An isoleucine flanked by glutamates sits midway along the first strand of the target, a CYTH domain-containing protein, placing a hydrophobic side chain in a markedly acidic stretch. An 83-residue minibinder was modelled against this site.

Target sequence: MKQEIEIEFKNIVTKEEFDRLRSHFQLTEDQFISQENHYFDTPAFSLKDCGAALRIRSKKDKSVLTLKQPHQEGLLETHEALTNEQAKELRDGSAKIPSTIQQLITDLQVDSHALTYFGTLRTSRAEIPYKNGLLVLDHSFYLGAEDYELEYEVTDANEGAKYFEQLLTELDIKKKPTENKIRRFYKRKYTLMDGE

Starting binder sequence: NLEFEVTDENQDRIMERVYEVAQEPASLPEGSHTDIRLHFDPDNASINLEMEFPGDVSLEERQRQLDEMMARLREAVAEVAAQ

The two are predicted to dock like this:
């Protein structure tokens, strides 16, 4: 399929609310799959400042280098598959960024040679079929912080809103506006740099 | 991200218009991938548009295609909001 449309509802939750969800769906620890996103930027955060992001996503034994680069209000993605050795060498600084992605970064007016690994966003995720959609329970760890998030991915917005609201009500979960994980990650990084 | 306000009453219409935009004929290069993600929070929504193209598509053309799709999404959202 050339086009993909995803509709989701999301709600940051407390640890108590997350534990209620785990109990309600009788989830065990082995149903949670760990995923790591290792982020790179310059010491001046030049990629972040121009709205771009560079990461290695590692899940199981696969790693992918992803550049997201902005244009106007949208994003262009470029992916490069990595071996585990290549991923390790990039993270510890012993290898250079693949030339295709390096050129794109240079086109953003960012010094690709100044890019360094600066932090990991780790997410422990369980996915549960629920009423014609998919519930996603995320426990995330980043830079000494952690949080919990519930997402509901659907193909029908009206049905999805109804079922999501019913679930939140049934489990006494308070509705909250929720930022995406990468924005929470960067906010934490800035807080640690400024709040000293 | 395109951010906008929503009500319980207009969420389905937003989704319908987004699906219509995505299904309109486009001259996208073979192998292109478009990911349109609607996020709904209480009283607010956002559209995240991400596009990937085959390696032989110039950066300028990728940017043009992204701009065209975003403009169509913005127009669709504005039409629903005007009603």
């Amino acid at each position: 399929m050339k086009q993909e449309i995803e509709i989701e509802f999301k709600n940051i939750v407390t640890k108590e609310e997350f534990d209620r969800l785990r109990s309600h769906f009788q989830l065990t620890e082995d149903q949670f799959i760990s995923q790591e996103n290792h982020y790179f930027d310059t010491p001046a955060f030049s990629l972040k400042d121009c709205g771009a992001a560079l990461r290695i996503r590692s899940k199981k034994d696969k790693s992918v280098l992803t550049l997201k680069q902005p244009h106007q209000e949208g994003l262009l993605e470029t992916h490069e598959a990595l071996t585990n050795e290549q991923a390790k060498e990039l993270r510890d600084g012993s290898a250079k960024i693949p030339s295709t992605i390096q050129q794109l970064i240079t086109d953003l007016q960012v010094d690709s040679h100044a890019l360094t690994y600066f932090g990991t966003l780790r997410t422990s995720r369980a996915e549960i079929p629920y009423k014609n959609g998919l519930l996603v329970l995320d426990h995330s760890f980043y830079l000494g912080a952690e949080d919990y998030e519930l997402e509901y991915e659907v193909t029908d917005a009206n049905e999805g809103a109804k079922y999501f609201e019913q679930l939140l009500t049934e489990l006494d979960i308070k509705k909250k506006p929720t930022e995406n994980k990468i924005r929470r990650f960067y906010k934490r990084k800035y807080t640690l740099m400024d709040g000293e | 991200n395109l951010e906008f306000e929503v009500t319980d009453e207009n969420q389905d219409r937003i989704m319908e218009r987004v699906y219509e935009v995505a299904q309109e004929p486009a001259s996208l290069p073979e192998g292109s991938h478009t990911d349109i993600r609607l996020h709904f929070d209480p009283d607010n929504a956002s559209i995240n548009l991400e596009m990937e193209f085959p390696g032989d598509v110039s950066l300028e053309e990728r940017q043009r295609q992204l701009d065209e799709m975003m403009a169509r999404l913005r127009e669709a959202v504005a039409e629903v909001a005007a009603q």

The binder's first strand paired with the target from Lys2 to Glu8, while its first helix covered target Ile5 and that central isoleucine, Ile7. Its second strand paired with target Leu75 and Glu77, and its second helix lay against the target segment from His71 to Leu76. Each variant was compared with its parent, the best design up to that point. All structures and effects on binding described here were computed from models of the interface, not measured.

For predicted binding, His39→Asn in the binder's first strand was inconsequential. Histidine had packed against target Glu8 and hydrogen-bonded to it, whereas the smaller asparagine only grazed it. Binder Arg37 gained a salt bridge to Glu8, which may have compensated. The starting design remained the parent.

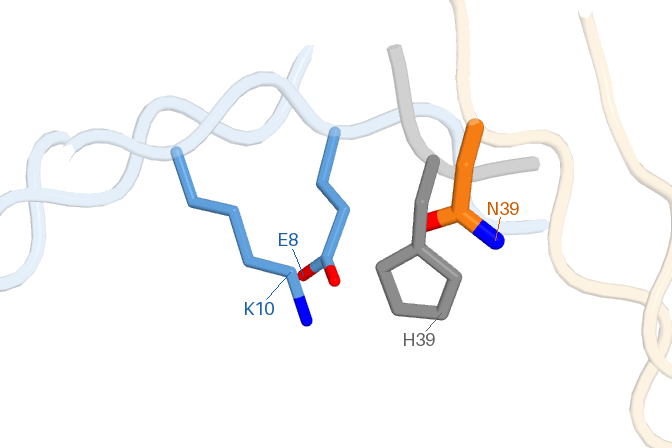
His39→Asn beside target Glu8 and Lys10, with the old side chain in gray, the new one in orange and target residues in blue. Throughout, dashed lines are the polar contacts of just the one model drawn; some don't hold up in repeat predictions, and the text doesn't count them.

Leu66→Phe, in the second helix, had a strongly unfavorable computed effect. Leucine had nestled against target His71, Gly74, Leu75 and Leu76, but with phenylalanine the binder could not be placed reliably. The rigid ring was probably too bulky for that space, and leucine stayed.

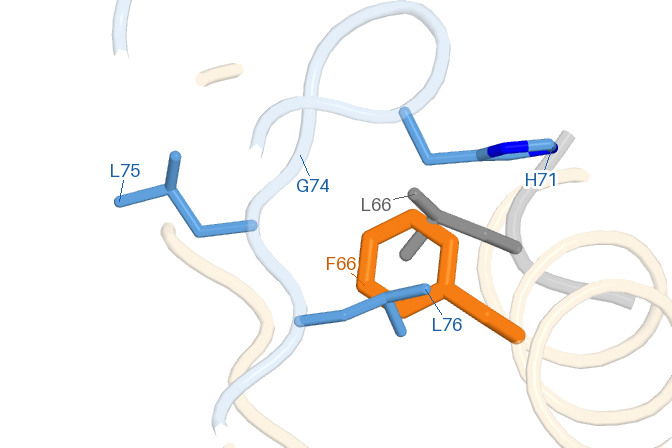
Leu66→Phe among target His71, Gly74, Leu75 and Leu76.

The Met51→Arg variant was predicted to bind far more weakly than the parent and was dropped. Methionine, in the second strand, had formed backbone hydrogen bonds with target Leu75 and Glu77; the variant gave no trustworthy complex. Arginine has the same backbone groups, so the likely trouble was a long, charged side chain in nonpolar surroundings.

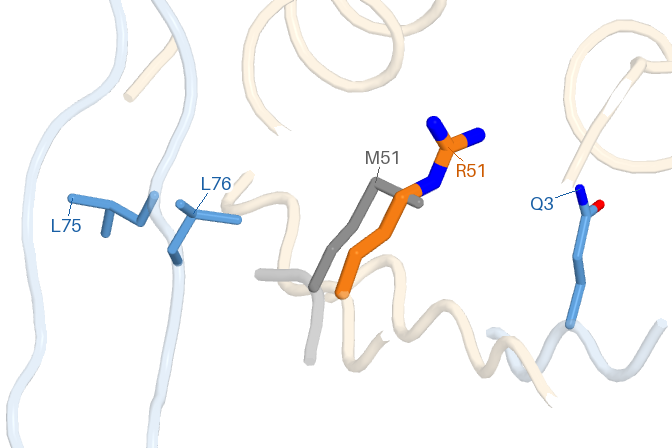
Met51→Arg with target Gln3, Leu75 and Leu76.

After Ile36→Phe, the expected affinity was about the same. This first-strand position kept its backbone hydrogen bonds to target Glu4 and Glu6, and the ring added packing against Ile5. Losses elsewhere, including the backbone bond from binder Phe40 to target Glu8, may have cancelled the gain. The substitution was not kept.

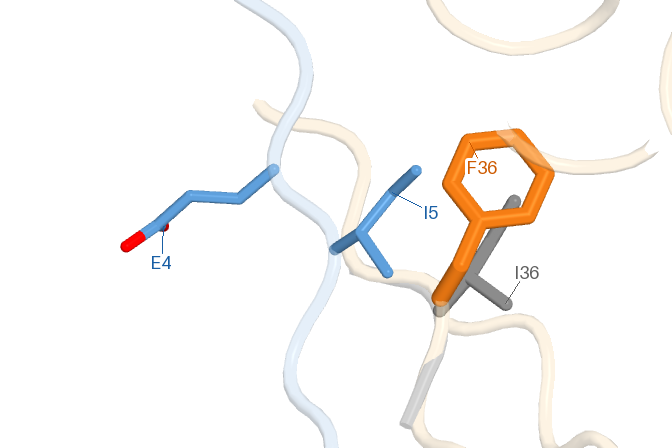
Ile36→Phe next to target Glu4 and Ile5.

When Leu28→Val was introduced into a binder loop, modelled binding was essentially unchanged. Leucine had made no persistent target contact in the parent, while valine touched Met1. A contact with the presumably mobile end of a chain may be worth little, and the parent was retained.

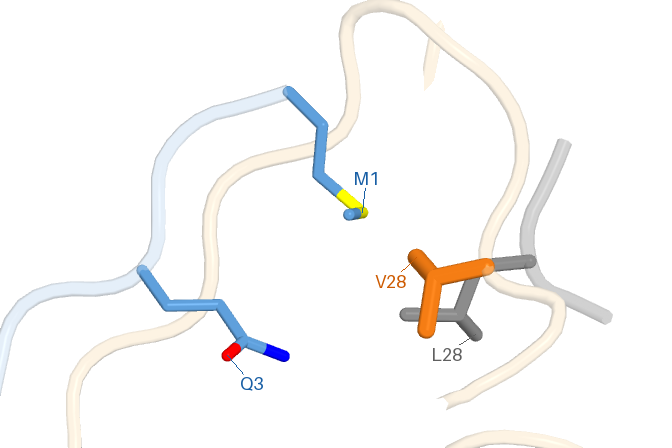
Leu28→Val near target Met1 and Gln3.

Ala22→Asn, in the first helix, amounted to a neutral substitution in the predictions and was not carried forward. Both residues packed against target Ile5, although alanine's backbone hydrogen bond to Gln3 disappeared. A new bond from binder Tyr19 to the backbone of target Thr155 perhaps helped even the balance.

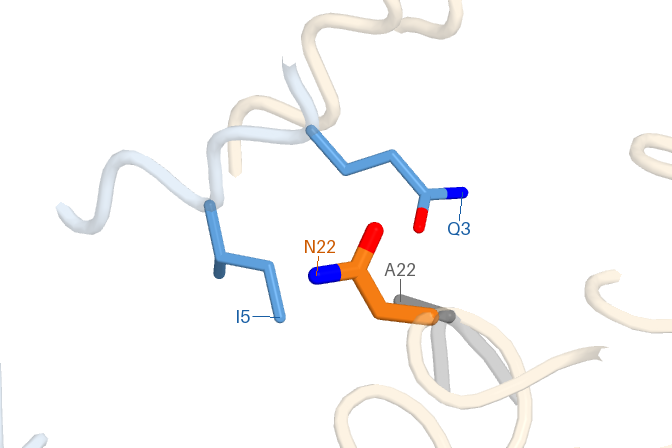
Ala22→Asn beside target Gln3 and Ile5.

For computed binding, Glu50→Trp in the second strand was harmful. Glutamate had formed a salt bridge with target Lys68 and packed against Leu75 and Glu77, despite sharing the latter's charge. With tryptophan, the binder's position became uncertain. Losing the salt bridge and adding bulk plausibly outweighed any relief from repulsion, and glutamate stayed.

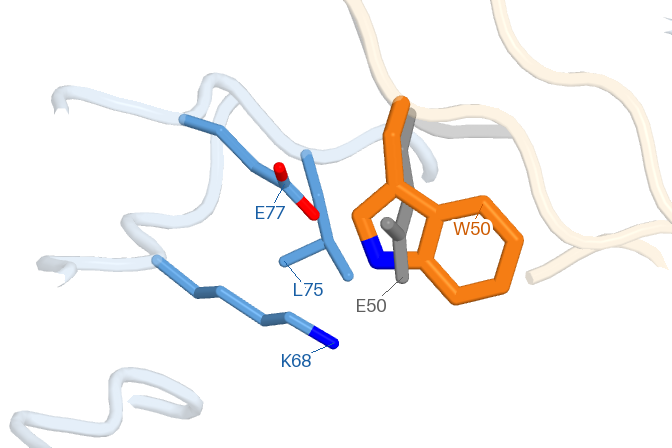
Glu50→Trp with target Lys68, Leu75 and Glu77.

Glu3→Asn, in the binder's opening loop, had a neutral predicted effect and was set aside. Neither residue made lasting contact with the target. Hydrogen bonds from binder Asp12 to target Asn158 and from binder Phe40 to target Glu8 dropped out of the model, apparently at little cost.

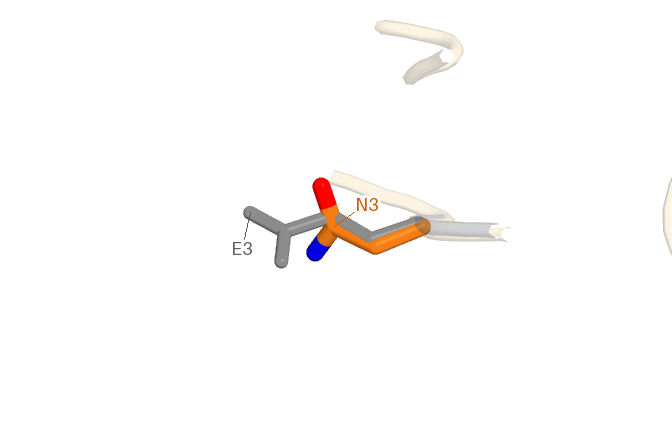
Glu3→Asn, with the old binder laid onto the new pose and no target residue close enough to draw.

The Ile36→Asn variant was expected to bind much more weakly than the parent and was discarded. Where isoleucine had paired with the backbone of target Glu4 and Glu6, asparagine yielded no dependable arrangement. Since phenylalanine had been tolerated, this position seemed to need hydrophobic character more than an exact shape, perhaps to hold the strand against the binder's core.

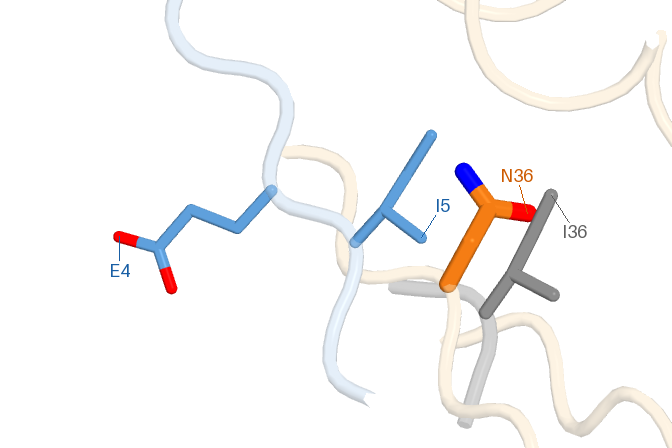
Ile36→Asn next to target Glu4 and Ile5.

After Leu66→Val, predicted affinity was far lower, so leucine again stayed. Its packing against target His71 and Gly74 through Leu76 gave way to a complex too uncertain to interpret. Valine is shorter and branches near the backbone, which suits helices less well. Together with the phenylalanine result, this suggested a close fit to leucine's size and shape.

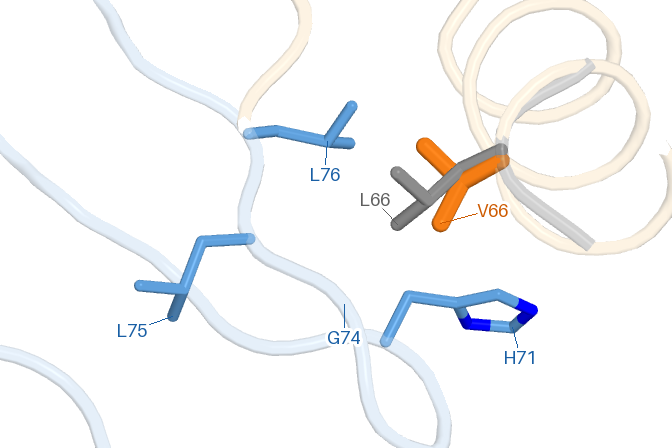
Leu66→Val, with the variant laid onto the earlier design's pose beside target His71, Gly74, Leu75 and Leu76.

When Gln11→Leu was introduced into the first helix, modelled binding improved greatly. Glutamine had only brushed target Phe9, Ala157 and Ala161, whereas leucine packed against Ala157 and Asn158. A nonpolar side chain probably suited this largely hydrophobic patch better. Neighbouring binder Asp12 lost its contacts with target Asn158 but also its unfavorable closeness to Asp156, and binder Tyr19 gained a hydrogen bond to the backbone of target Thr155. This variant became the parent.

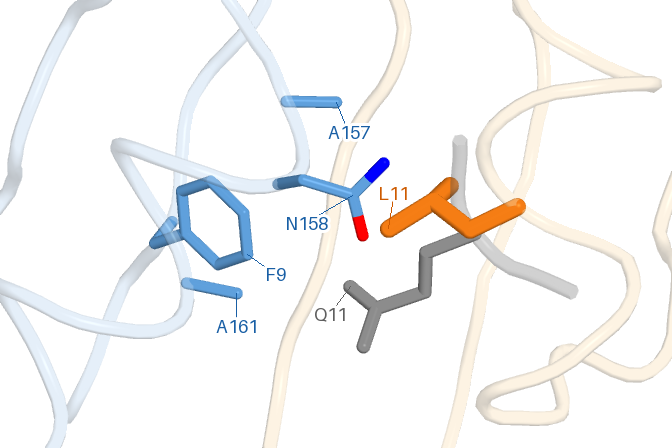
Gln11→Leu with target Phe9, Ala157, Asn158 and Ala161.

Ala22→Leu was a downgrade to predicted binding and was not kept. Alanine had touched target Ile5, and leucine reached both Ile5 and Gln3, so the contacts alone did not explain the loss. Nor was there a simple ban on larger residues, since asparagine had been tolerated in the earlier parent.

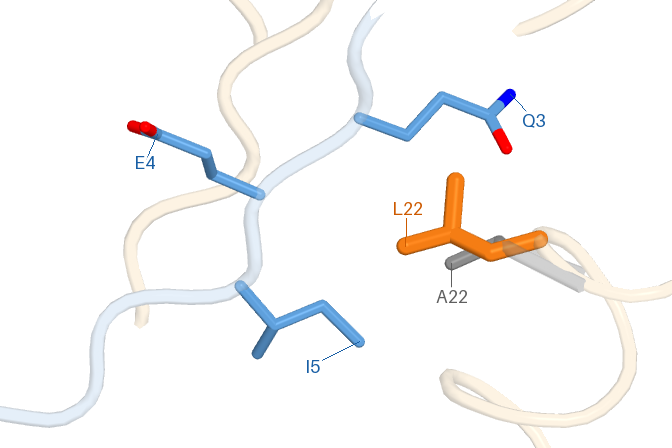
Ala22→Leu beside target Gln3, Glu4 and Ile5.

For expected binding, Leu49→Phe in the second strand was very harmful. Leucine's backbone had hydrogen-bonded to target Leu75, but phenylalanine held no consistent target contact, and binder Leu66 also lost its packing against target Leu76. The ring may have disturbed how the binder's strand and helix fitted together. Leucine was retained.

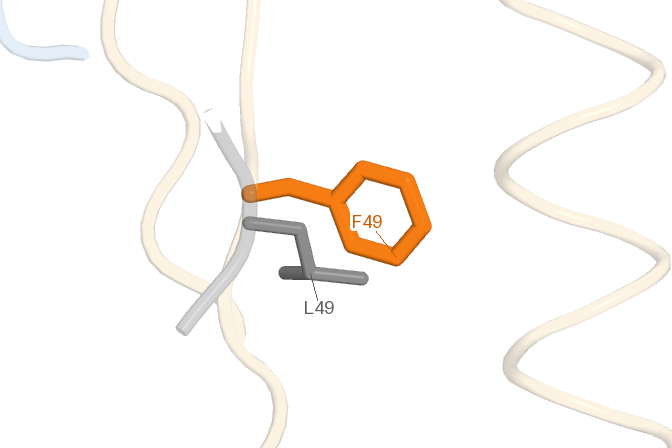
Leu49→Phe, with no target residue near enough to be shown.

Arg74→Tyr, in the second helix, had an unfavorable computed effect and was dropped. Arginine had formed a salt bridge with Glu73 in a target loop, while the uncharged tyrosine found no stable partner. The missing charge pair was the simplest explanation.

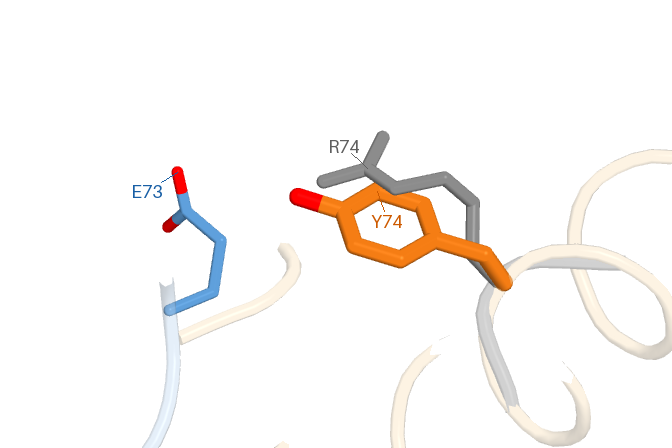
Arg74→Tyr near target Glu73.

The Leu38→Gln variant's predicted binding was far weaker than the parent's. Leucine, in the first strand, had combined backbone bonds to target Glu6 and Glu8 with packing against Ile7. Glutamine left the binding mode unresolved and was rejected. As at binder position 36, a polar side chain probably undermined the hydrophobic packing that supported the paired strands.

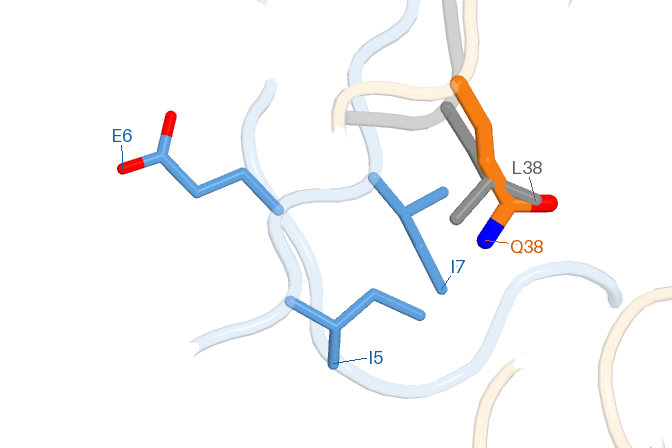
Leu38→Gln with target Ile5, Glu6 and Ile7.

After Ser32→Glu, computed affinity was much lower, and serine stayed. Located in the loop leading into the first strand, it had made a backbone hydrogen bond with target Lys2; with glutamate, no convincing complex emerged. That backbone contact did not explain the side-chain preference, though the loop may have needed a small residue.

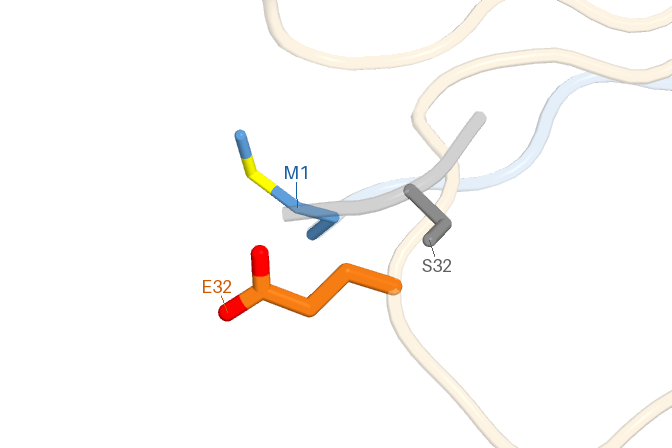
Ser32→Glu near target Met1.

When Asp35→Val was introduced into the first strand, predicted binding improved. Aspartate had sat close to the negative charges of target Glu4 and Glu6, whereas valine packed against Glu6. Relief of repulsion and valine's natural preference for strands could both have contributed. The variant, carrying Leu11 and Val35, became the parent.

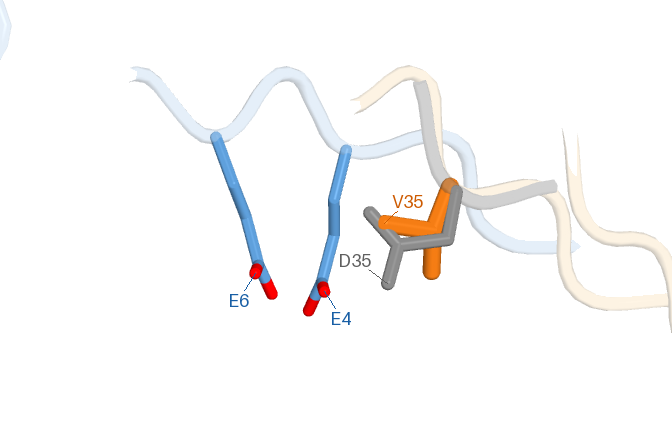
Asp35→Val beside target Glu4 and Glu6.

Met15→Gln, in the first helix, was an upgrade to modelled binding and was kept. Methionine had packed against target Ile7 and Ala157. Glutamine preserved the Ile7 contact and hydrogen-bonded to the backbone of Thr155 and Ala157, while binder Tyr19 gave up its own bond to Thr155. Glutamine seemed suited to this boundary, with a carbon stem for packing and an amide for exposed backbone groups.

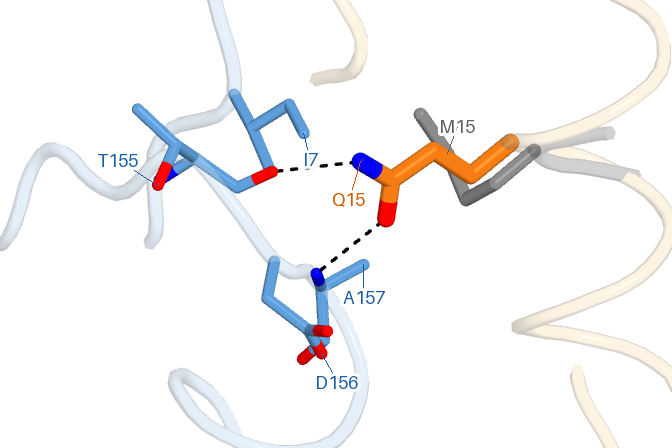
Met15→Gln with target Ile7, Thr155, Asp156 and Ala157.

The best design overall was Gln11→Leu/Met15→Gln/Asp35→Val. It was predicted to bind far better than the starting design, and its interface was modelled with confidence.

Final binder sequence: NLEFEVTDENLDRIQERVYEVAQEPASLPEGSHTVIRLHFDPDNASINLEMEFPGDVSLEERQRQLDEMMARLREAVAEVAAQ

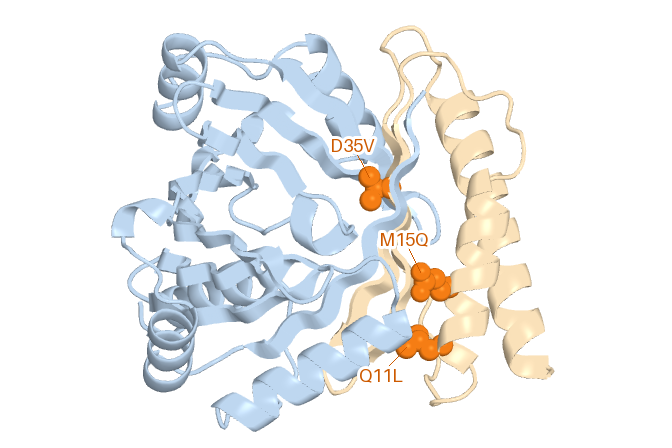
The whole final complex, with the target in pale blue, the binder in pale orange and the side chains of Gln11→Leu/Met15→Gln/Asp35→Val as orange spheres.

Taken together, the predictions favored a binder that paired its backbone with two target strands, along Lys2 to Lys10 and Leu75 to Glu77, and backed that pairing with hydrophobic side chains. On the binder, this meant isoleucine or phenylalanine at 36, leucine at 38 and 49, and methionine at 51. In the helices, they favored leucine at 66 against target His71 and Gly74 to Leu76, leucine at 11 against target Ala157, and glutamine at 15 to bridge target Ile7 and the nearby backbone. Charges did best when matched to their surroundings: binder Glu50 opposite target Lys68, binder Arg74 opposite target Glu73, and an uncharged valine at 35 beside the target's glutamates.

The predictions argued against polar or charged replacements at binder positions 36, 38 and 51, aromatic bulk at 49, 50 and 66, and a shorter side chain at 66. They also disfavored leucine at 22, glutamate in place of Ser32, a negative charge at 35, and giving up the salt bridges to target Lys68 and Glu73.